Side-chain replacements in a minibinder against a DUF6314 domain-containing protein

The target was a DUF6314 domain-containing protein from Chlamydiia.

Target sequence: MKADDLKGKWKIKRVVCHPEGAQKSSMRGSGYFHLLNASELLYQEHLWHETENHDLLFASKAYRYIFKEEELEIYFHQEENNRLFLTLPMKRKMTGTALCREDHYHLLWEWVNRDKFLTRYTVKGTNKDYIIESEFRRCVE

Starting binder sequence: MIVDFSRIRFNRVKVREDGGEWVFELEVPHNGDVENPTRIRVRIKADLTLEEAFERVERIVREVAHPMTGA

All structures and binding outcomes here were predicted, and none was measured.

Round 1 introduced R41E/P67H into the starting binder. R41 had paired through its backbone with target F58, and P67 had touched target Y130. Predicted binding was worse than that of the starting design. Both contacts survived and H67 also reached target V16, but binder V64 lost target M27 and H49, which may have outweighed the gain.

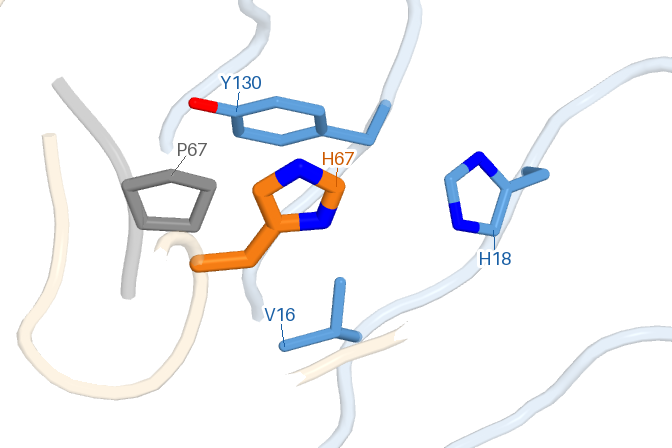
P67H near target V16, H18 and Y130, with the old side chain gray, the new one orange and target residues blue. Only one of the repeated predictions is pictured each time, with dashes for its possible hydrogen bonds; only those that persist from model to model count as bonds in the text.

Round 2 tested I40K/R41H, in the strand where I40 lay against target L57 and R41 paired with target F58. Per the model, the pair probably impaired recognition severely. No reliable complex emerged, possibly because lysine brought a charge to a hydrophobic contact.

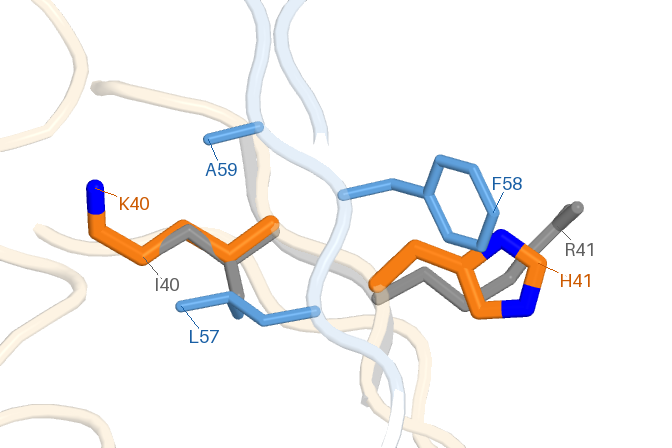
I40K/R41H near target L57, F58 and A59.

Round 3 made V42I/R56Y. V42 had touched target L57, and R56 had formed a salt bridge with target D55. Benchmarked against the current lead, the variant ranked lower for predicted binding. I42 still met L57 and Y56 hydrogen-bonded to D55, but neutral tyrosine could not supply the charge pairing, a plausible cost.

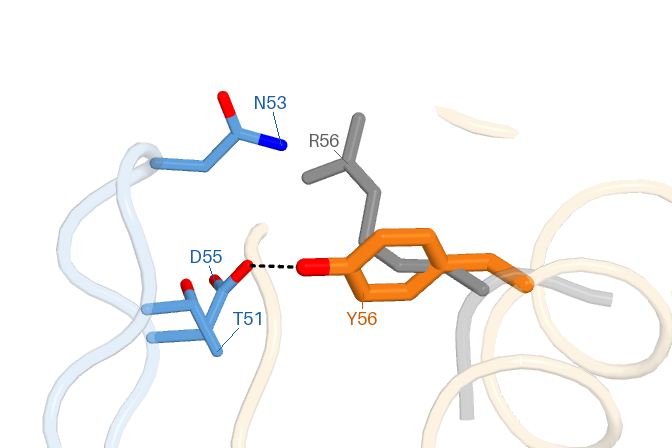
R56Y near target T51, N53 and D55.

Round 4 combined F5I, at a position without lasting target contact, with R56Q at the same salt bridge. For predicted binding, the combination was detrimental. I5 made no steady contact either, and Q56 offered target D55 only a hydrogen bond, again suggesting that the positive charge mattered.

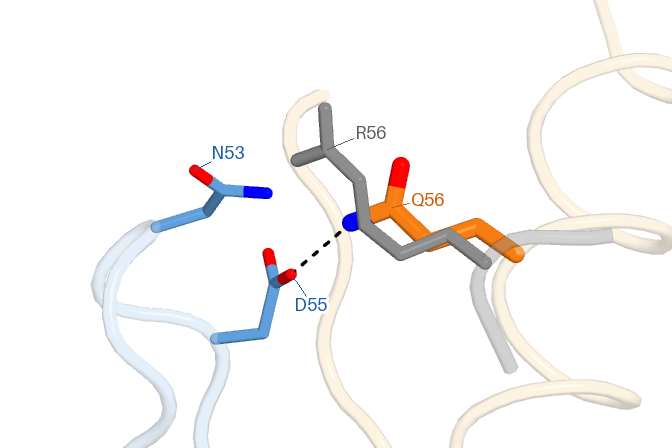
R56Q near target N53 and D55.

Round 5 tested T38Y/V42W/E63L/V64R. T38 had grazed target residues 59–61, V42 had touched target L57, E63 had made backbone hydrogen bonds with target H18 and S25, and V64 had rested against target S25, M27 and H49. The modelled interaction lost strength against the current lead. Y38 reached target K61, W42 added target D55, and R64 bonded to target H49 and E52. These gains perhaps failed to offset the lost bonds at position 63 and nonpolar packing at 64.

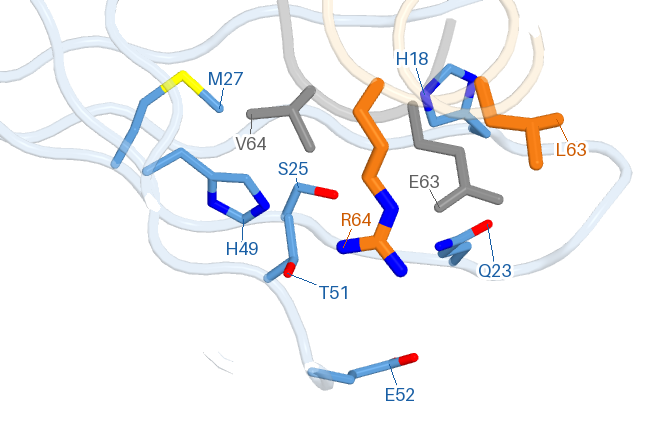
E63L/V64R near target H18, S25, M27, H49 and E52.

Round 6 applied V42G/R56Y to the residues contacting target L57 and D55, respectively. In a word, the prediction was worse. The complex could not be modelled reliably; besides the lost charge at 56, glycine may have loosened the strand and left L57 less covered.

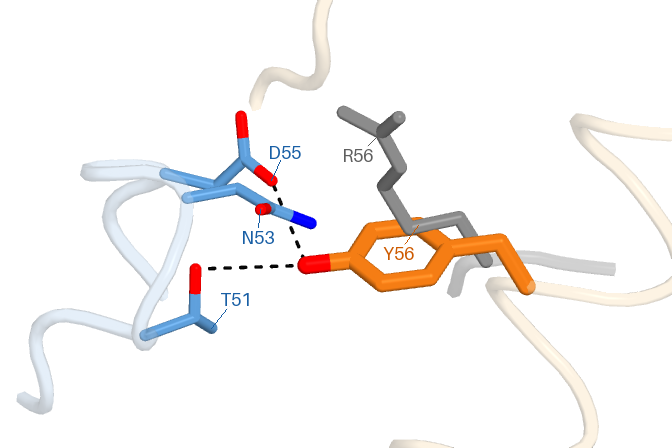
R56Y near target T51, N53 and D55.

Round 7 made R62N/E63D. R62 had brushed target H18, while E63 had bonded to target H18 and S25. Computed binding fell below that of the current lead. N62 had no stable partner and D63 only skimmed H18, so the loss of those hydrogen bonds was a likely contributor.

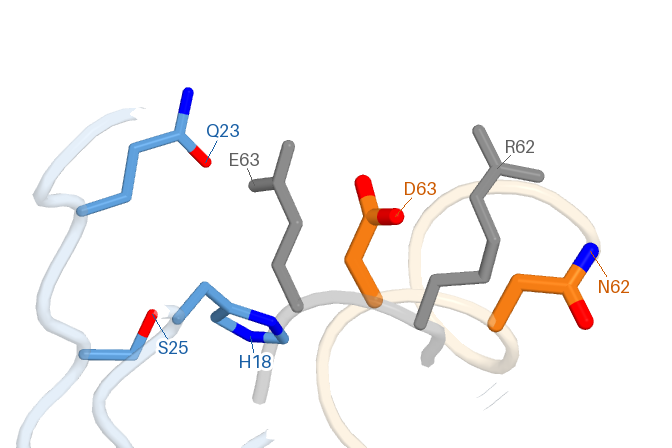
R62N/E63D near target H18, Q23 and S25.

Round 8 tested H30P/I60L. H30 had lain against target F76, F85 and Y105, and I60 against target T51, D55 and L57. According to the model, the pair probably enhanced recognition, and it became the current lead. P30 only grazed target K61, and L60 retained just T51. These sparser contacts did not explain the gain.

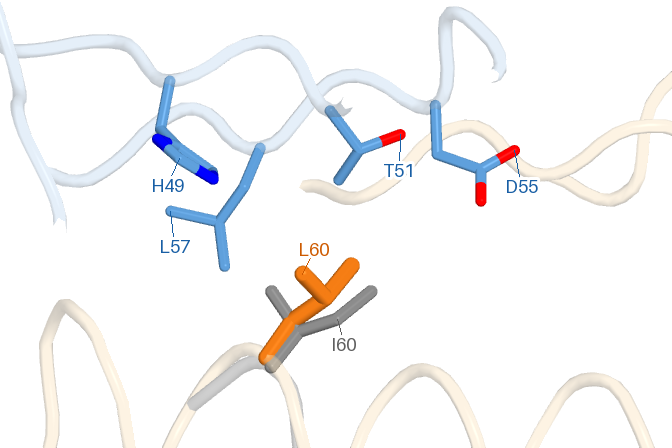
I60L near target H49, T51, D55 and L57.

Round 9 added I40M/V64L/P67H/A71F. I40 had touched target L57, V64 target S25, M27, H49 and L57, and P67 target Y130; A71 had no steady partner. The variant ranked above the current lead for predicted binding, and all four replacements were carried forward. M40 met target A59, and L64 kept M27, H49 and L57. H67 nestled among target residues 14–16 and 25–27, hydrogen-bonding to R14 and S25, while F71 made backbone hydrogen bonds with target Y105 and K128. Better anchoring of the binder's C-terminal end probably helped. Given round 1, the fit of H67 seemed to depend on the surrounding sequence.

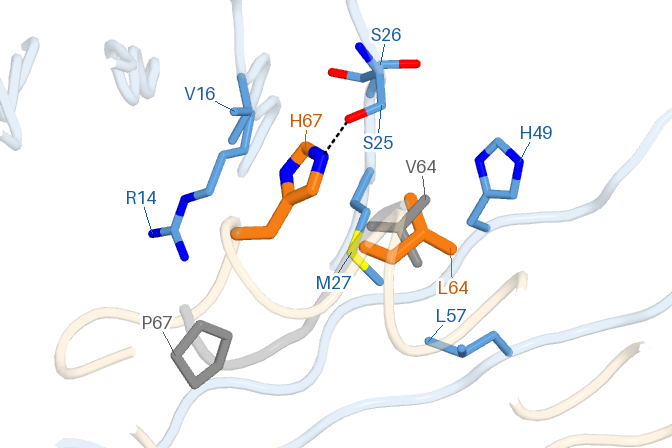
V64L/P67H near target R14, V16, S25, M27, H49 and L57, with the old binder overlaid on the new pose.

Round 10 made N31D/L64I. N31 had hydrogen-bonded to target R101 and D103, and L64 had touched target M27, H49 and L57. As far as predicted binding went, the change was detrimental. I64 kept the same partners, but D31 lost the bond to D103, plausibly through repulsion between the carboxylates. Binder N36 also lost its bond to target K61.

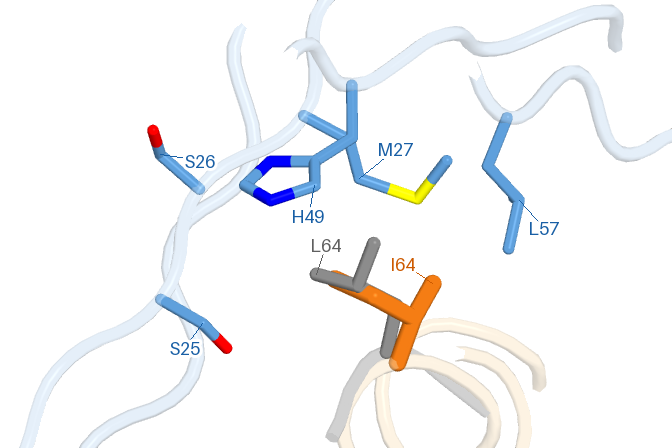
L64I near target M27, H49 and L57.

Round 11 tested N31I/R39T/K45S/F71D. N31 had bonded to target R101 and D103, R39 had paired with target S60, K45 had skimmed target residues 53–55, and F71 had bonded to target Y105 and K128. The computed interaction lost much of the current lead's strength. With no dependable structure the cause stayed open, although isoleucine could not reproduce the side-chain bond of N31.

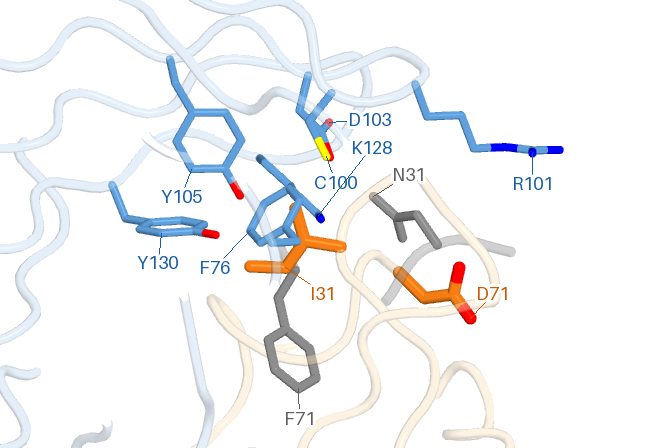
N31I/F71D overlaid on the earlier pose, near target R101, D103, Y105 and K128.

Round 12 introduced L64W/F71Y, enlarging the residue against target M27, H49 and L57 and the one bonded to target Y105 and K128. The predicted result was, in short, worse. Y71 kept its backbone bonds and W64 added target S25 and S26, but binder L60 lost target T51 and binder H67 lost target V15. The bulky indole may have displaced the helix.

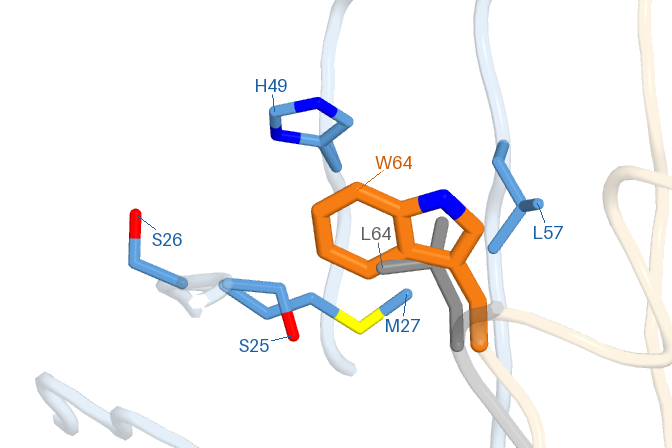
L64W near target S25, S26, M27, H49 and L57.

Round 13 made R41E/R56Y/L60R/G70S. R41, R56 and L60 had engaged target F58, D55 and T51, respectively, and G70 had lain loosely by target F76, C100 and Y105. Predicted binding was far worse than that of the current lead. No credible pose resulted; removing the salt bridge while charging a packing position was one possible cause.

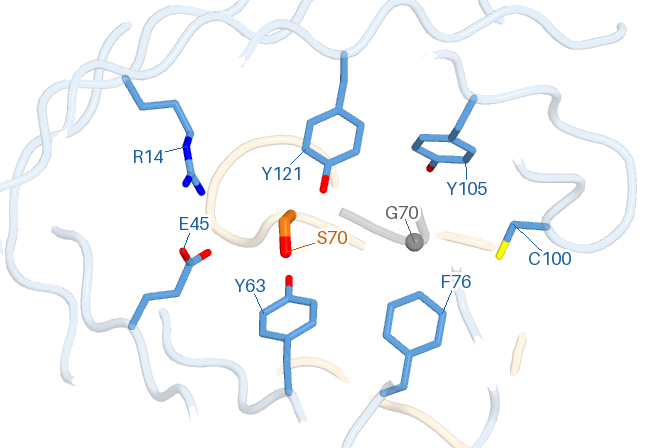
G70S overlaid on the earlier pose, near target F76, C100 and Y105.

Round 14 tested R41Q/E63A/H66P/F71I. R41 had paired with target F58, E63 had grazed target S25, H66 had touched target Y130, and F71 had bonded to target Y105 and K128. In the model, the set probably impaired recognition greatly. Q41 preserved the pairing, but A63 lost contact, P66 scarcely reached Y130, and I71 traded its hydrogen bonds for packing against target F76, F85 and Y105. Proline may also have distorted the helix end.

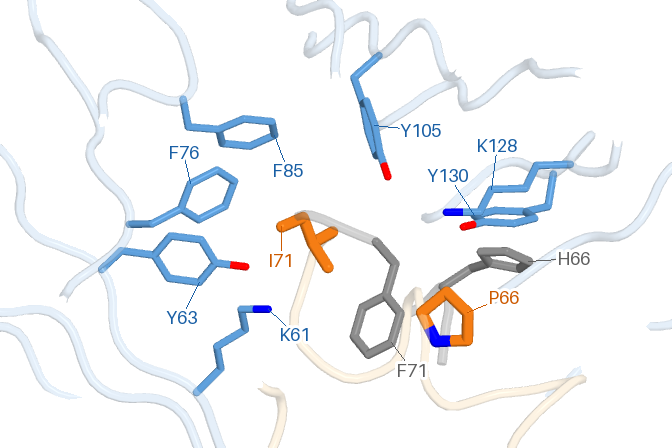
H66P/F71I near target F76, F85, Y105, K128 and Y130, with the old binder overlaid on the new pose.

Round 15 applied I44H/K45S/L60F/H66T. I44 had touched target D55, K45 had brushed target residues 53–55, and L60 and H66 had met target T51 and Y130, respectively. Set against the current lead, the variant ranked far lower for predicted binding. Its placement was too uncertain to assign a cause, though phenylalanine might have crowded the T51 site.

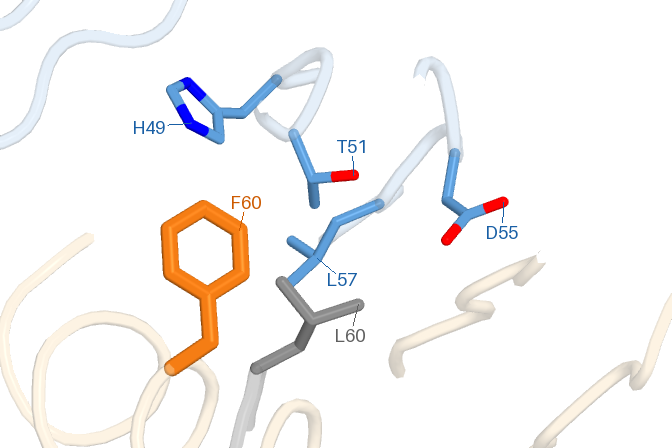
L60F near target H49, T51, D55 and L57.

Round 16 made P29A/T69V. P29 had no lasting target contact, whereas T69 had hydrogen-bonded to target Y63 and touched target F85 and Y121. For predicted binding, the pair was beneficial and was retained. A29 stayed out of contact. V69 kept those neighbors, bonded to Y63 through its backbone and added target I132, suggesting that a methyl suited this hydrophobic site better than a hydroxyl. Binder P30, D33 and G70 also engaged target R101 as N31 lost its bonds, so neither replacement could be credited alone.

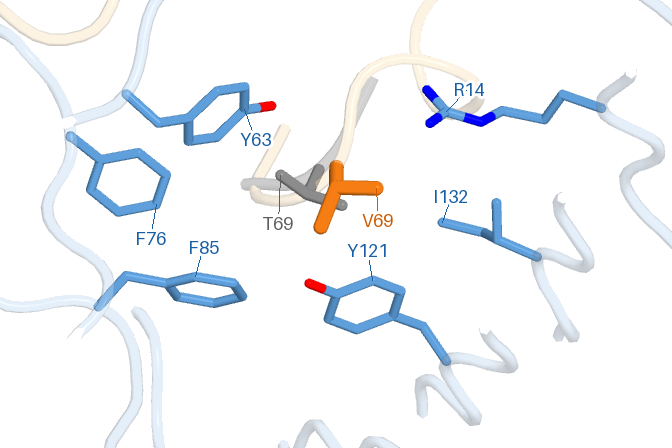
T69V near target Y63, F85, Y121 and I132.

The best design, P29A/H30P/I40M/I60L/V64L/P67H/T69V/A71F, had a confidently modelled interface and was predicted to bind far better than the start.

Final binder sequence: MIVDFSRIRFNRVKVREDGGEWVFELEVAPNGDVENPTRMRVRIKADLTLEEAFERVERLVRELAHHMVGF

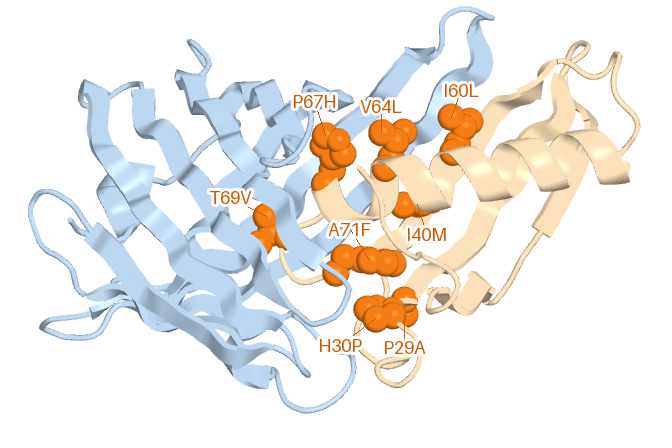
The final complex, with the target pale blue, the binder pale orange and side chains differing from the start as orange spheres.

Overall, the predictions favored a binder strand pairing through positions 39, 41 and 43 with target S60, F58 and L56, and medium-sized nonpolar side chains at 40, 42, 60 and 64 covering target A59, L57, T51, H49 and M27. They favored arginine at 56 opposite target D55, with binder D33 opposite target R83 and R101. The C-terminal end fared best with H66 against target Y130, H67 beside target R14 and S25, V69 among target F85, Y121 and I132, and F71 making backbone bonds with target R101, Y105 and K128. Since replacements were never tested singly, individual effects remained inferences, but the predictions argued against neutralizing position 56, placing charges at 40, 60 or 64, very bulky side chains at 60 or 64, glycine at 42 and proline at 66.